# Designing a minibinder for a Sel1 repeat protein

The target is a Sel1 repeat family protein from a Rhodospirillales bacterium.

Target sequence: MVIKTLLTALLITLVQPAEAQDYETGKAAYKRGDYPTALQHFRPLAKRGHAKAQSNLGFMYSKGHGVTQNYVRSISWLSKAAVQNDAHAQHNLGIIHGNGLGVPQDHFLAYLWFTVASANGHKSSAIKRELAATRLEPEDQKIANEIARKCRLKPIFCGKYAVPGKDI

Starting binder: MSRRARRLKRELEREFEELWDELDKADDEEYYDDDDINDERLRRMREMLEILLEIKPMIEELSKMA

Predicted structure:
Amino acid sequence: MVIKTLLTALLITLVQPAEAQDYETGKAAYKRGDYPTALQHFRPLAKRGHAKAQSNLGFMYSKGHGVTQNYVRSISWLSKAAVQNDAHAQHNLGIIHGNGLGVPQDHFLAYLWFTVASANGHKSSAIKRELAATRLEPEDQKIANEIARKCRLKPIFCGKYAVPGKDI
Amino acid sequence: MSRRARRLKRELEREFEELWDELDKADDEEYYDDDDINDERLRRMREMLEILLEIKPMIEELSKMA
């Protein structure tokens, strides 16, 4: 009786969402600069499709935090998170294209991603969107706004805008 | 006059770039925090953006006069 009750209580505590605990542990490690520990938690979650873990892993590749800096890998992980409506990943795709980080500088793609991220509540993206707009003709802004509206309706549609070299 | 207009345009572009870089730093400092960027910091950056956007057409018009 007592042993079964203790095993039941232990099982109840173990039923807590393991992904939520692993993510928070990785985030806490990242905030204190323990990048090896952050990677230990983020990589398995990211491989399983966890959007926030994918976003953080992509960010770590863009900065070289705990890994060799690699913008190709960064874009790959950020793209997966962005098509799940992760606003931080959408913002960071805007940064990568706007600053030409491992890809040609592209103010149109930056404007597009900042528009999508801002619509999803990323506050600094609204300012970045307007800064990117200063480098675009009004016609290109209208086109990007239409694409962003479609992305809000169907986020997977925007995956193709995560990579360079496509005519729009 | 033309030289002055070019200098002002270059200074305006530098101010846009500095605001862009300031936002990058702020986002990096608060990236792994689920809370929003500090509202006062964001408001200050918004105000600077609005000032620069008001000045931009004035400088562009001056450049065309040269």

None of these binders has been made or tested, so every structure and binding effect is a prediction.

## The binder's loop

Round 1. The binder's loop residue D36 packs against target K123 and forms a salt bridge with it. What does D36P do?

Result: The mutation is predicted to be neutral and is not kept. Proline makes no lasting target contact, so this salt bridge appears dispensable.

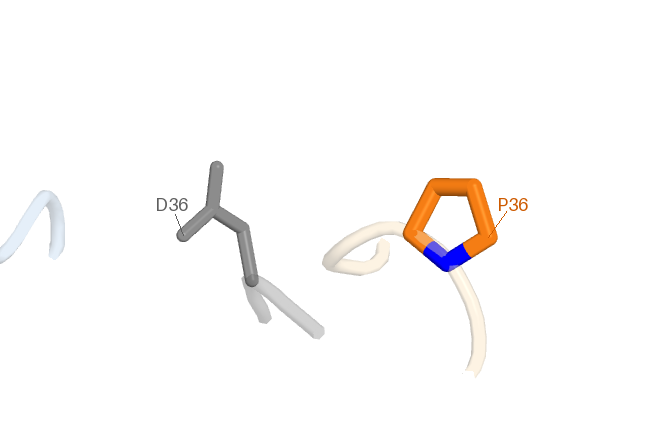
D36P, with the old binder overlaid on the new pose, the old side chain gray, the new one orange and no target residue (blue in these close-ups) near enough to draw. In every panel, a dashed line is a polar contact in that particular model; the text counts only contacts that most of the models share.

Round 2. Binder Y31, also in the loop, hydrogen-bonds to target N56 and packs against F59 and H88. What if Y31F is paired with D36W, at the K123 contact?

Result: The pair is expected to hurt and is dropped. F31 sits against target K27, Y30, F42, N56 and F59, while W36 trades K123 for S124. This round cannot separate their effects.

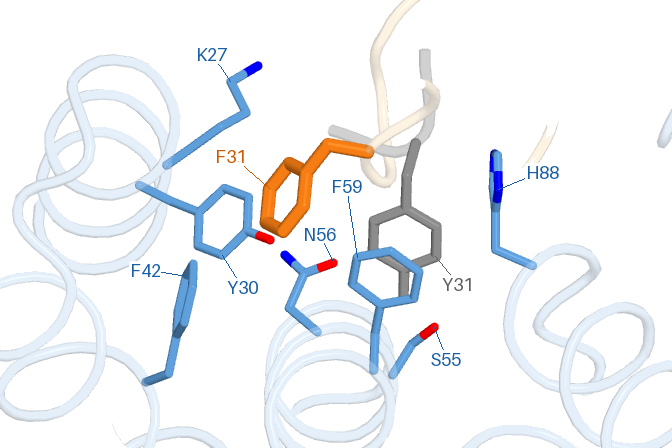
Y31F among target K27, Y30, F42, N56, F59 and H88.

## Helix 1 and the middle of the loop

Round 3. L19, in the binder's first helix, rests on target L131. How does the smaller side chain of L19V fare?

Result: This design is expected to be a much stronger binder and becomes the running best. V19 makes no steady contact, but the pose shifts. Binder W20 leaves target G98 and N99 to reach H107 and the L131 backbone, and binder E17 pairs with target R135. Trimming the leucine probably lets the helix settle into a better position.

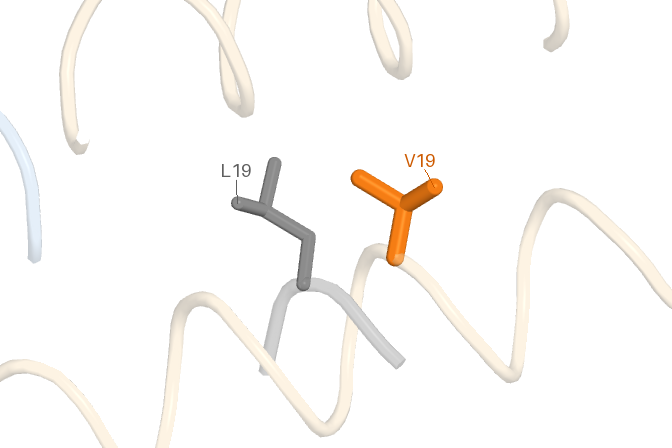
L19V, with the old binder overlaid on the new pose and no target residue close enough to draw.

Round 4. The binder's loop residue E30 hydrogen-bonds to target H88 and H122, packs on H91 and bonds through its backbone to N92. What happens with E30Y?

Result: Binding is predicted to weaken greatly, and the mutation is discarded. The tyrosine finds no stable contact, and the pose shifts, undoing the recent gains of binder E17 and W20. The histidine cluster likely favors a compact, acidic hydrogen-bond acceptor over a bulky ring.

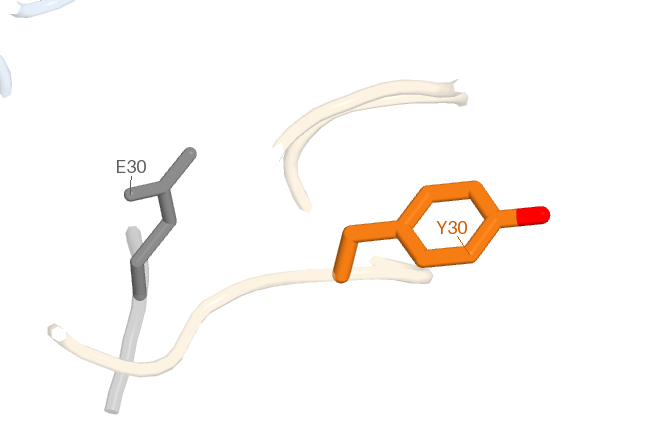
E30Y, with the old binder overlaid on the new pose and no target residue within drawing range.

Round 5. Binder Y31 now touches target K27, Y30, N56 and F59, hydrogen-bonding to N56, and its loop neighbor D33 forms a salt bridge with K27. What do Y31F and D33E do together?

Result: The pair is predicted to be neutral and is not kept. F31 loses the hydrogen bond but adds target F42. E33 pairs with target K27 and K52 but lies near the like-charged E24, so gains and losses may cancel.

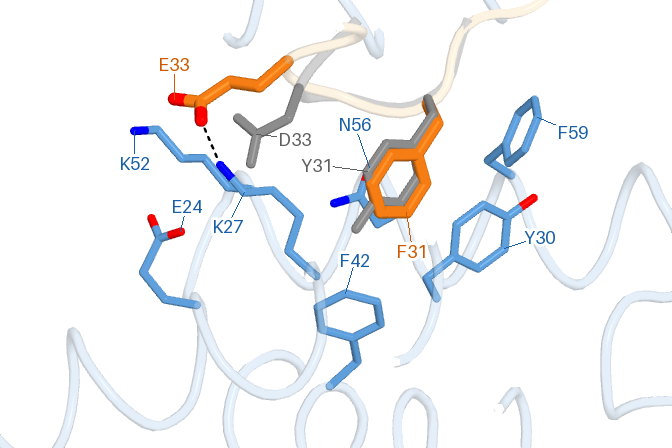
Y31F and D33E beside target E24, K27, Y30, F42, K52, N56 and F59.

Round 6. What about Y31F alone, which removes only the hydroxyl from the ring that bonds to target N56?

Result: The design is predicted to bind about as well, and the running best stands. The ring keeps its packing partners and adds target F42, suggesting that the hydroxyl is optional. This casts suspicion on D36W in round 2, although that round began from a different design.

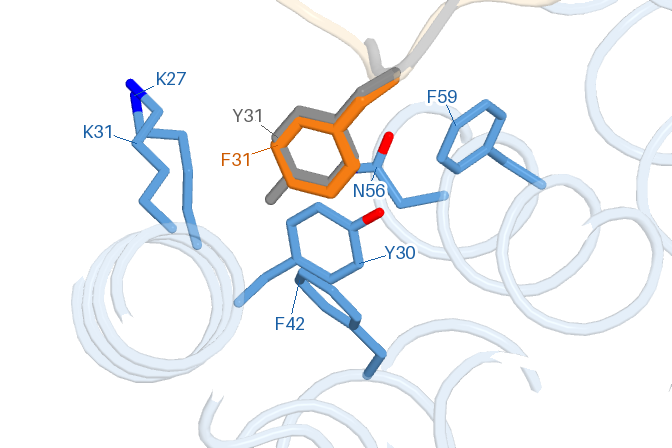
Y31F with target K27, Y30, K31, F42, N56 and F59.

Round 7. Binder L23, in helix 1, packs on target I127 and L131. What if L23W accompanies E30Y, at the histidine cluster?

Result: This is expected to be a far weaker binder and is dropped. The complex has no reliable pose, so no new contacts can be read. E30Y was already damaging alone, leaving the tryptophan's effect unknown.

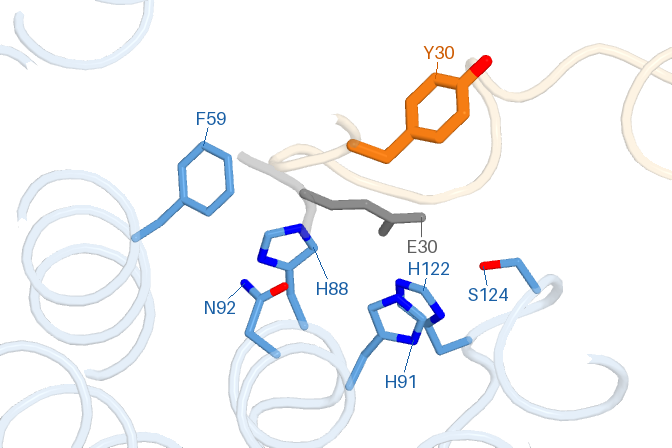
E30Y near target F59, H88, H91, N92, H122 and S124.

Round 8. The binder's loop residue Y32 packs on target K52, D86 and H88, and its backbone bonds to N56 and H88. How does Y32G fare alongside Y31F, the ring next to target F59?

Result: The pair is predicted to be beneficial, and both mutations join L19V in the running best. F31 again adds target F42, G32 keeps the backbone bond to N56, and the backbone of binder D33 takes over the bond to H88. Since Y31F alone was neutral, glycine is the likely source of the gain, perhaps by letting the loop bend more easily.

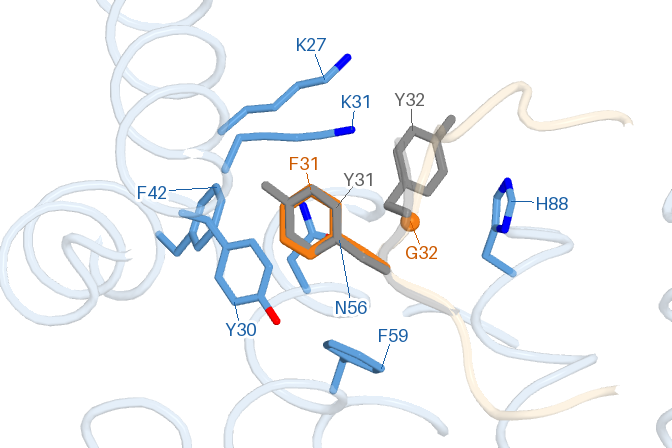
Y31F and Y32G with target K27, Y30, K31, F42, N56, F59 and H88.

## The loop and both helices

Round 9. Binder K25, in helix 1, has no steady target contact, while D33 now pairs with target K27 and K52, close to E24. What do K25N and D33E change?

Result: They are expected neither to help nor to hurt and are left out. N25 stays out of contact. E33 keeps the K27 salt bridge, packs on target Y23 and K52, and remains near E24. Either acid seems to fit.

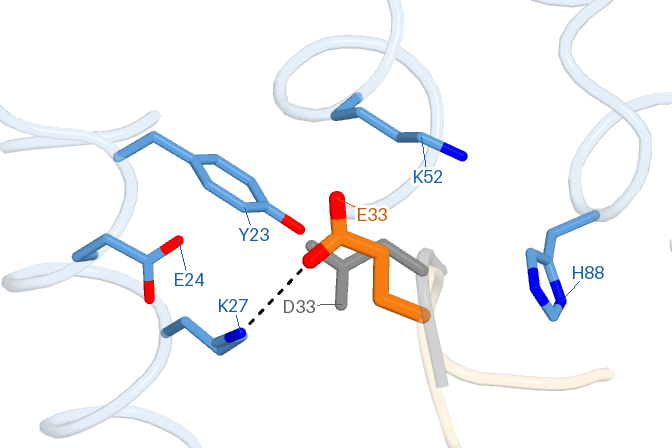
D33E with target Y23, E24, K27, K52 and H88.

Round 10. In helix 1, binder W20 packs on target H107, L131 and R135 and hydrogen-bonds to T134 and the L131 backbone. Binder L23 lies on I127 and L131. What follows from W20A with L23F?

Result: The design is predicted to bind far worse and is set aside. A20 only grazes R135, and binder E17 loses its salt bridge there, while F23 keeps the leucine's partners and adds K128. Losing the large tryptophan is the likelier cause, though neither mutation is tested alone.

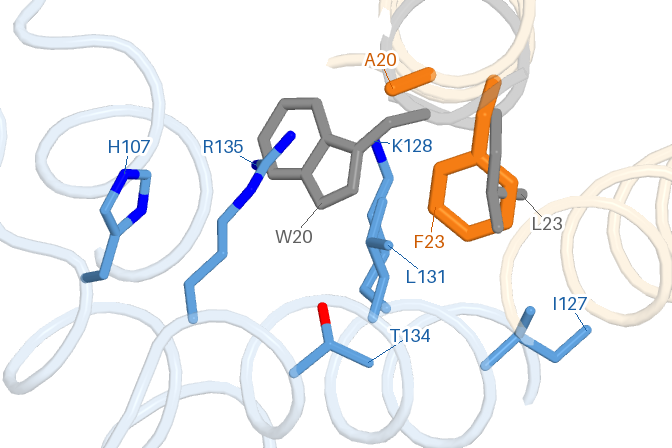
W20A and L23F facing target H107, I127, K128, L131, T134 and R135.

Round 11. Binder D24, in helix 1, forms a salt bridge with target K128, and D28, in the loop, forms one with K63. What happens with D24L and D28A together?

Result: The combination is predicted to be deleterious and is not kept. Both salt bridges vanish, and binder E30 and D33 lose their bonds to target H88. New packing, of L24 on target G98, N99 and L131 and of A28 on I95, apparently fails to compensate.

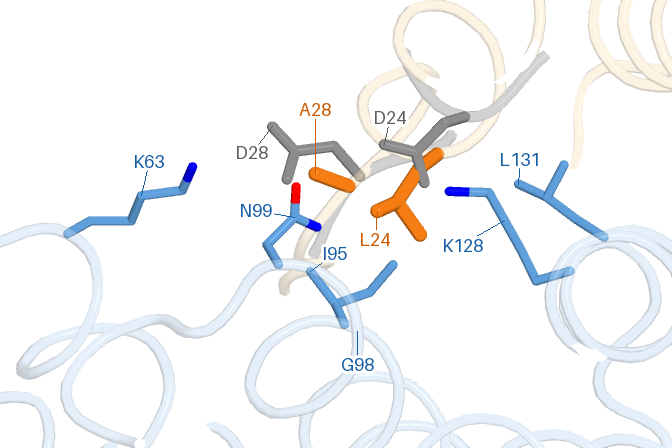
D24L and D28A with target K63, I95, G98, N99, K128 and L131.

Round 12. In helix 2, binder R46 packs on target I127, and L49 on I127 and E130. Do R46K and L49M make a difference?

Result: The pair is predicted to be neutral, so the running best stays. Both residues keep their partners, and M49 also reaches target L131. Similar side chains seem able to cover this surface equally well.

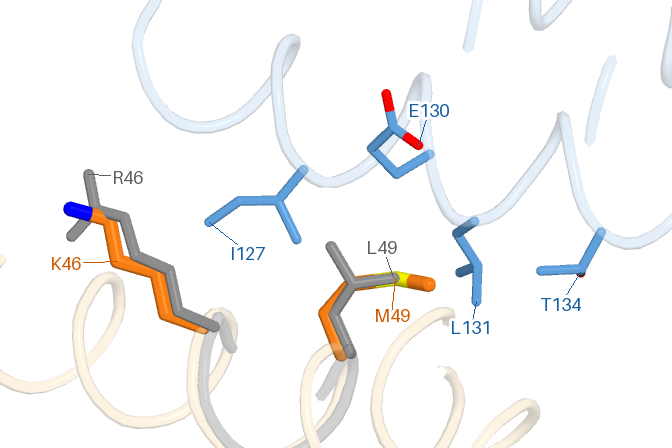
R46K and L49M against target I127, E130, L131 and T134.

Round 13. Besides pairing with target K63, binder D28 bonds through its backbone to H91. What does D28A do alone?

Result: It is expected to hurt greatly and is discarded. A28 scarcely reaches K63, and binder W20 loses target H107 and its hydrogen bonds to L131 and T134. The aspartate probably helps hold the whole binder in place. The milder loss in round 11 may reflect the extra packing seen with D24L present.

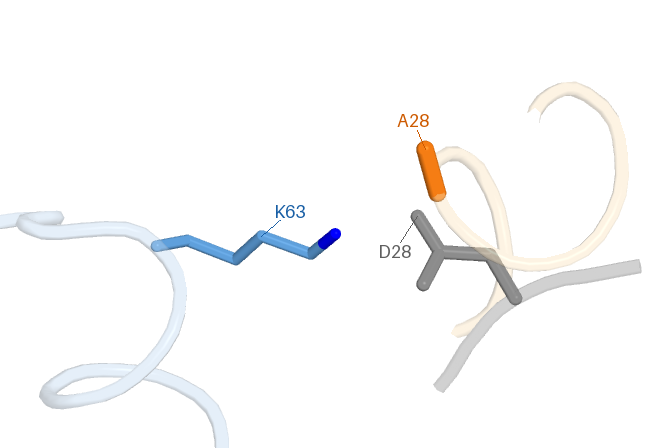
D28A near target K63, with the old binder overlaid on the new pose.

## Along helix 1

Round 14. Binder F16 packs on target T134. How does the polar replacement F16N fare?

Result: The mutation is predicted to weaken binding and is dropped. N16 merely brushes target R135, and binder K56 loses its bond to the T134 backbone. Asparagine is probably too small and polar to cover this spot.

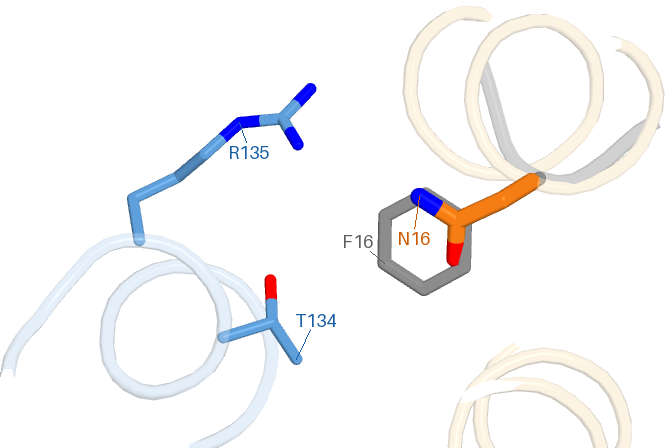
F16N beside target T134 and R135.

Round 15. Binder D24 holds target K128 through both a salt bridge and a backbone hydrogen bond. What about D24L alone?

Result: Binding is predicted to stay about the same, and the mutation is not adopted. Leucine keeps the backbone bond and packs on target N99 and L131, which may offset the lost salt bridge. This points to D28A as the main liability in round 11.

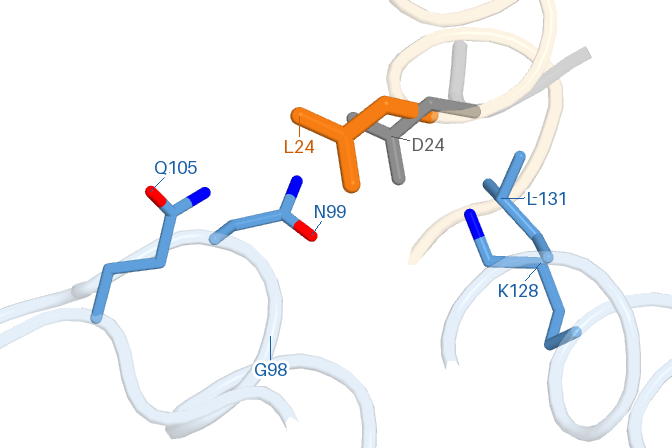
D24L with target G98, N99, Q105, K128 and L131.

Round 16. Binder K25 makes no lasting contact with the target. What does K25N do by itself?

Result: It is predicted to be neutral and is not kept. Asparagine makes no steady contact either, which likely explains the tolerance.

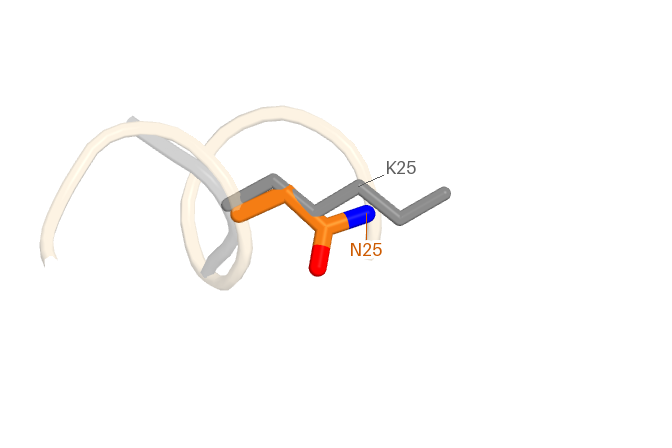
K25N, with no target residue near enough to draw.

## What this target wants

The overall best design carries L19V, Y31F and Y32G. It is predicted to bind far better than the start, with a confidently modelled interface.

Final binder: MSRRARRLKRELEREFEEVWDELDKADDEEFGDDDDINDERLRRMREMLEILLEIKPMIEELSKMA

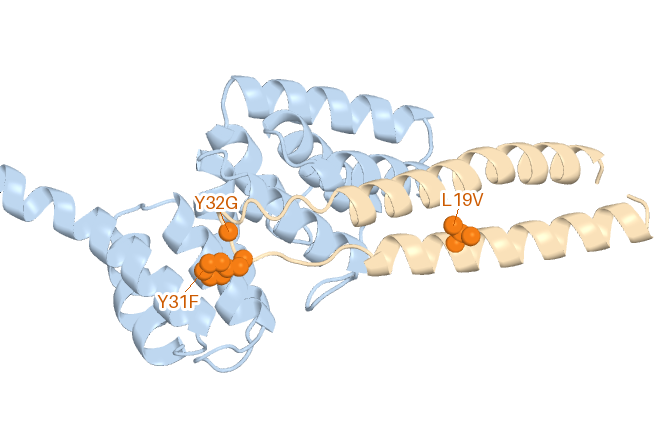
The whole final complex, with the target pale blue, the binder pale orange and the side chains that differ from the start as orange spheres.

In the binder's loop, the predictions favor acids at position 28, opposite target K63, and at position 30, among target H88, H91 and H122. They accept either tyrosine or phenylalanine at 31, against target Y30 and F59, and prefer glycine at 32, tested only alongside F31.

In helix 1, they favor valine over leucine at 19, a large hydrophobic residue at 16 against target T134, and probably tryptophan at 20 against target H107, L131 and R135. Binder positions 24, 25, 33, 46 and 49 tolerate the replacements tried, and 36 tolerates proline.

The changes to avoid, as modelled, are E30Y, D28A and F16N, along with the pairs W20A with L23F and Y31F with D36W.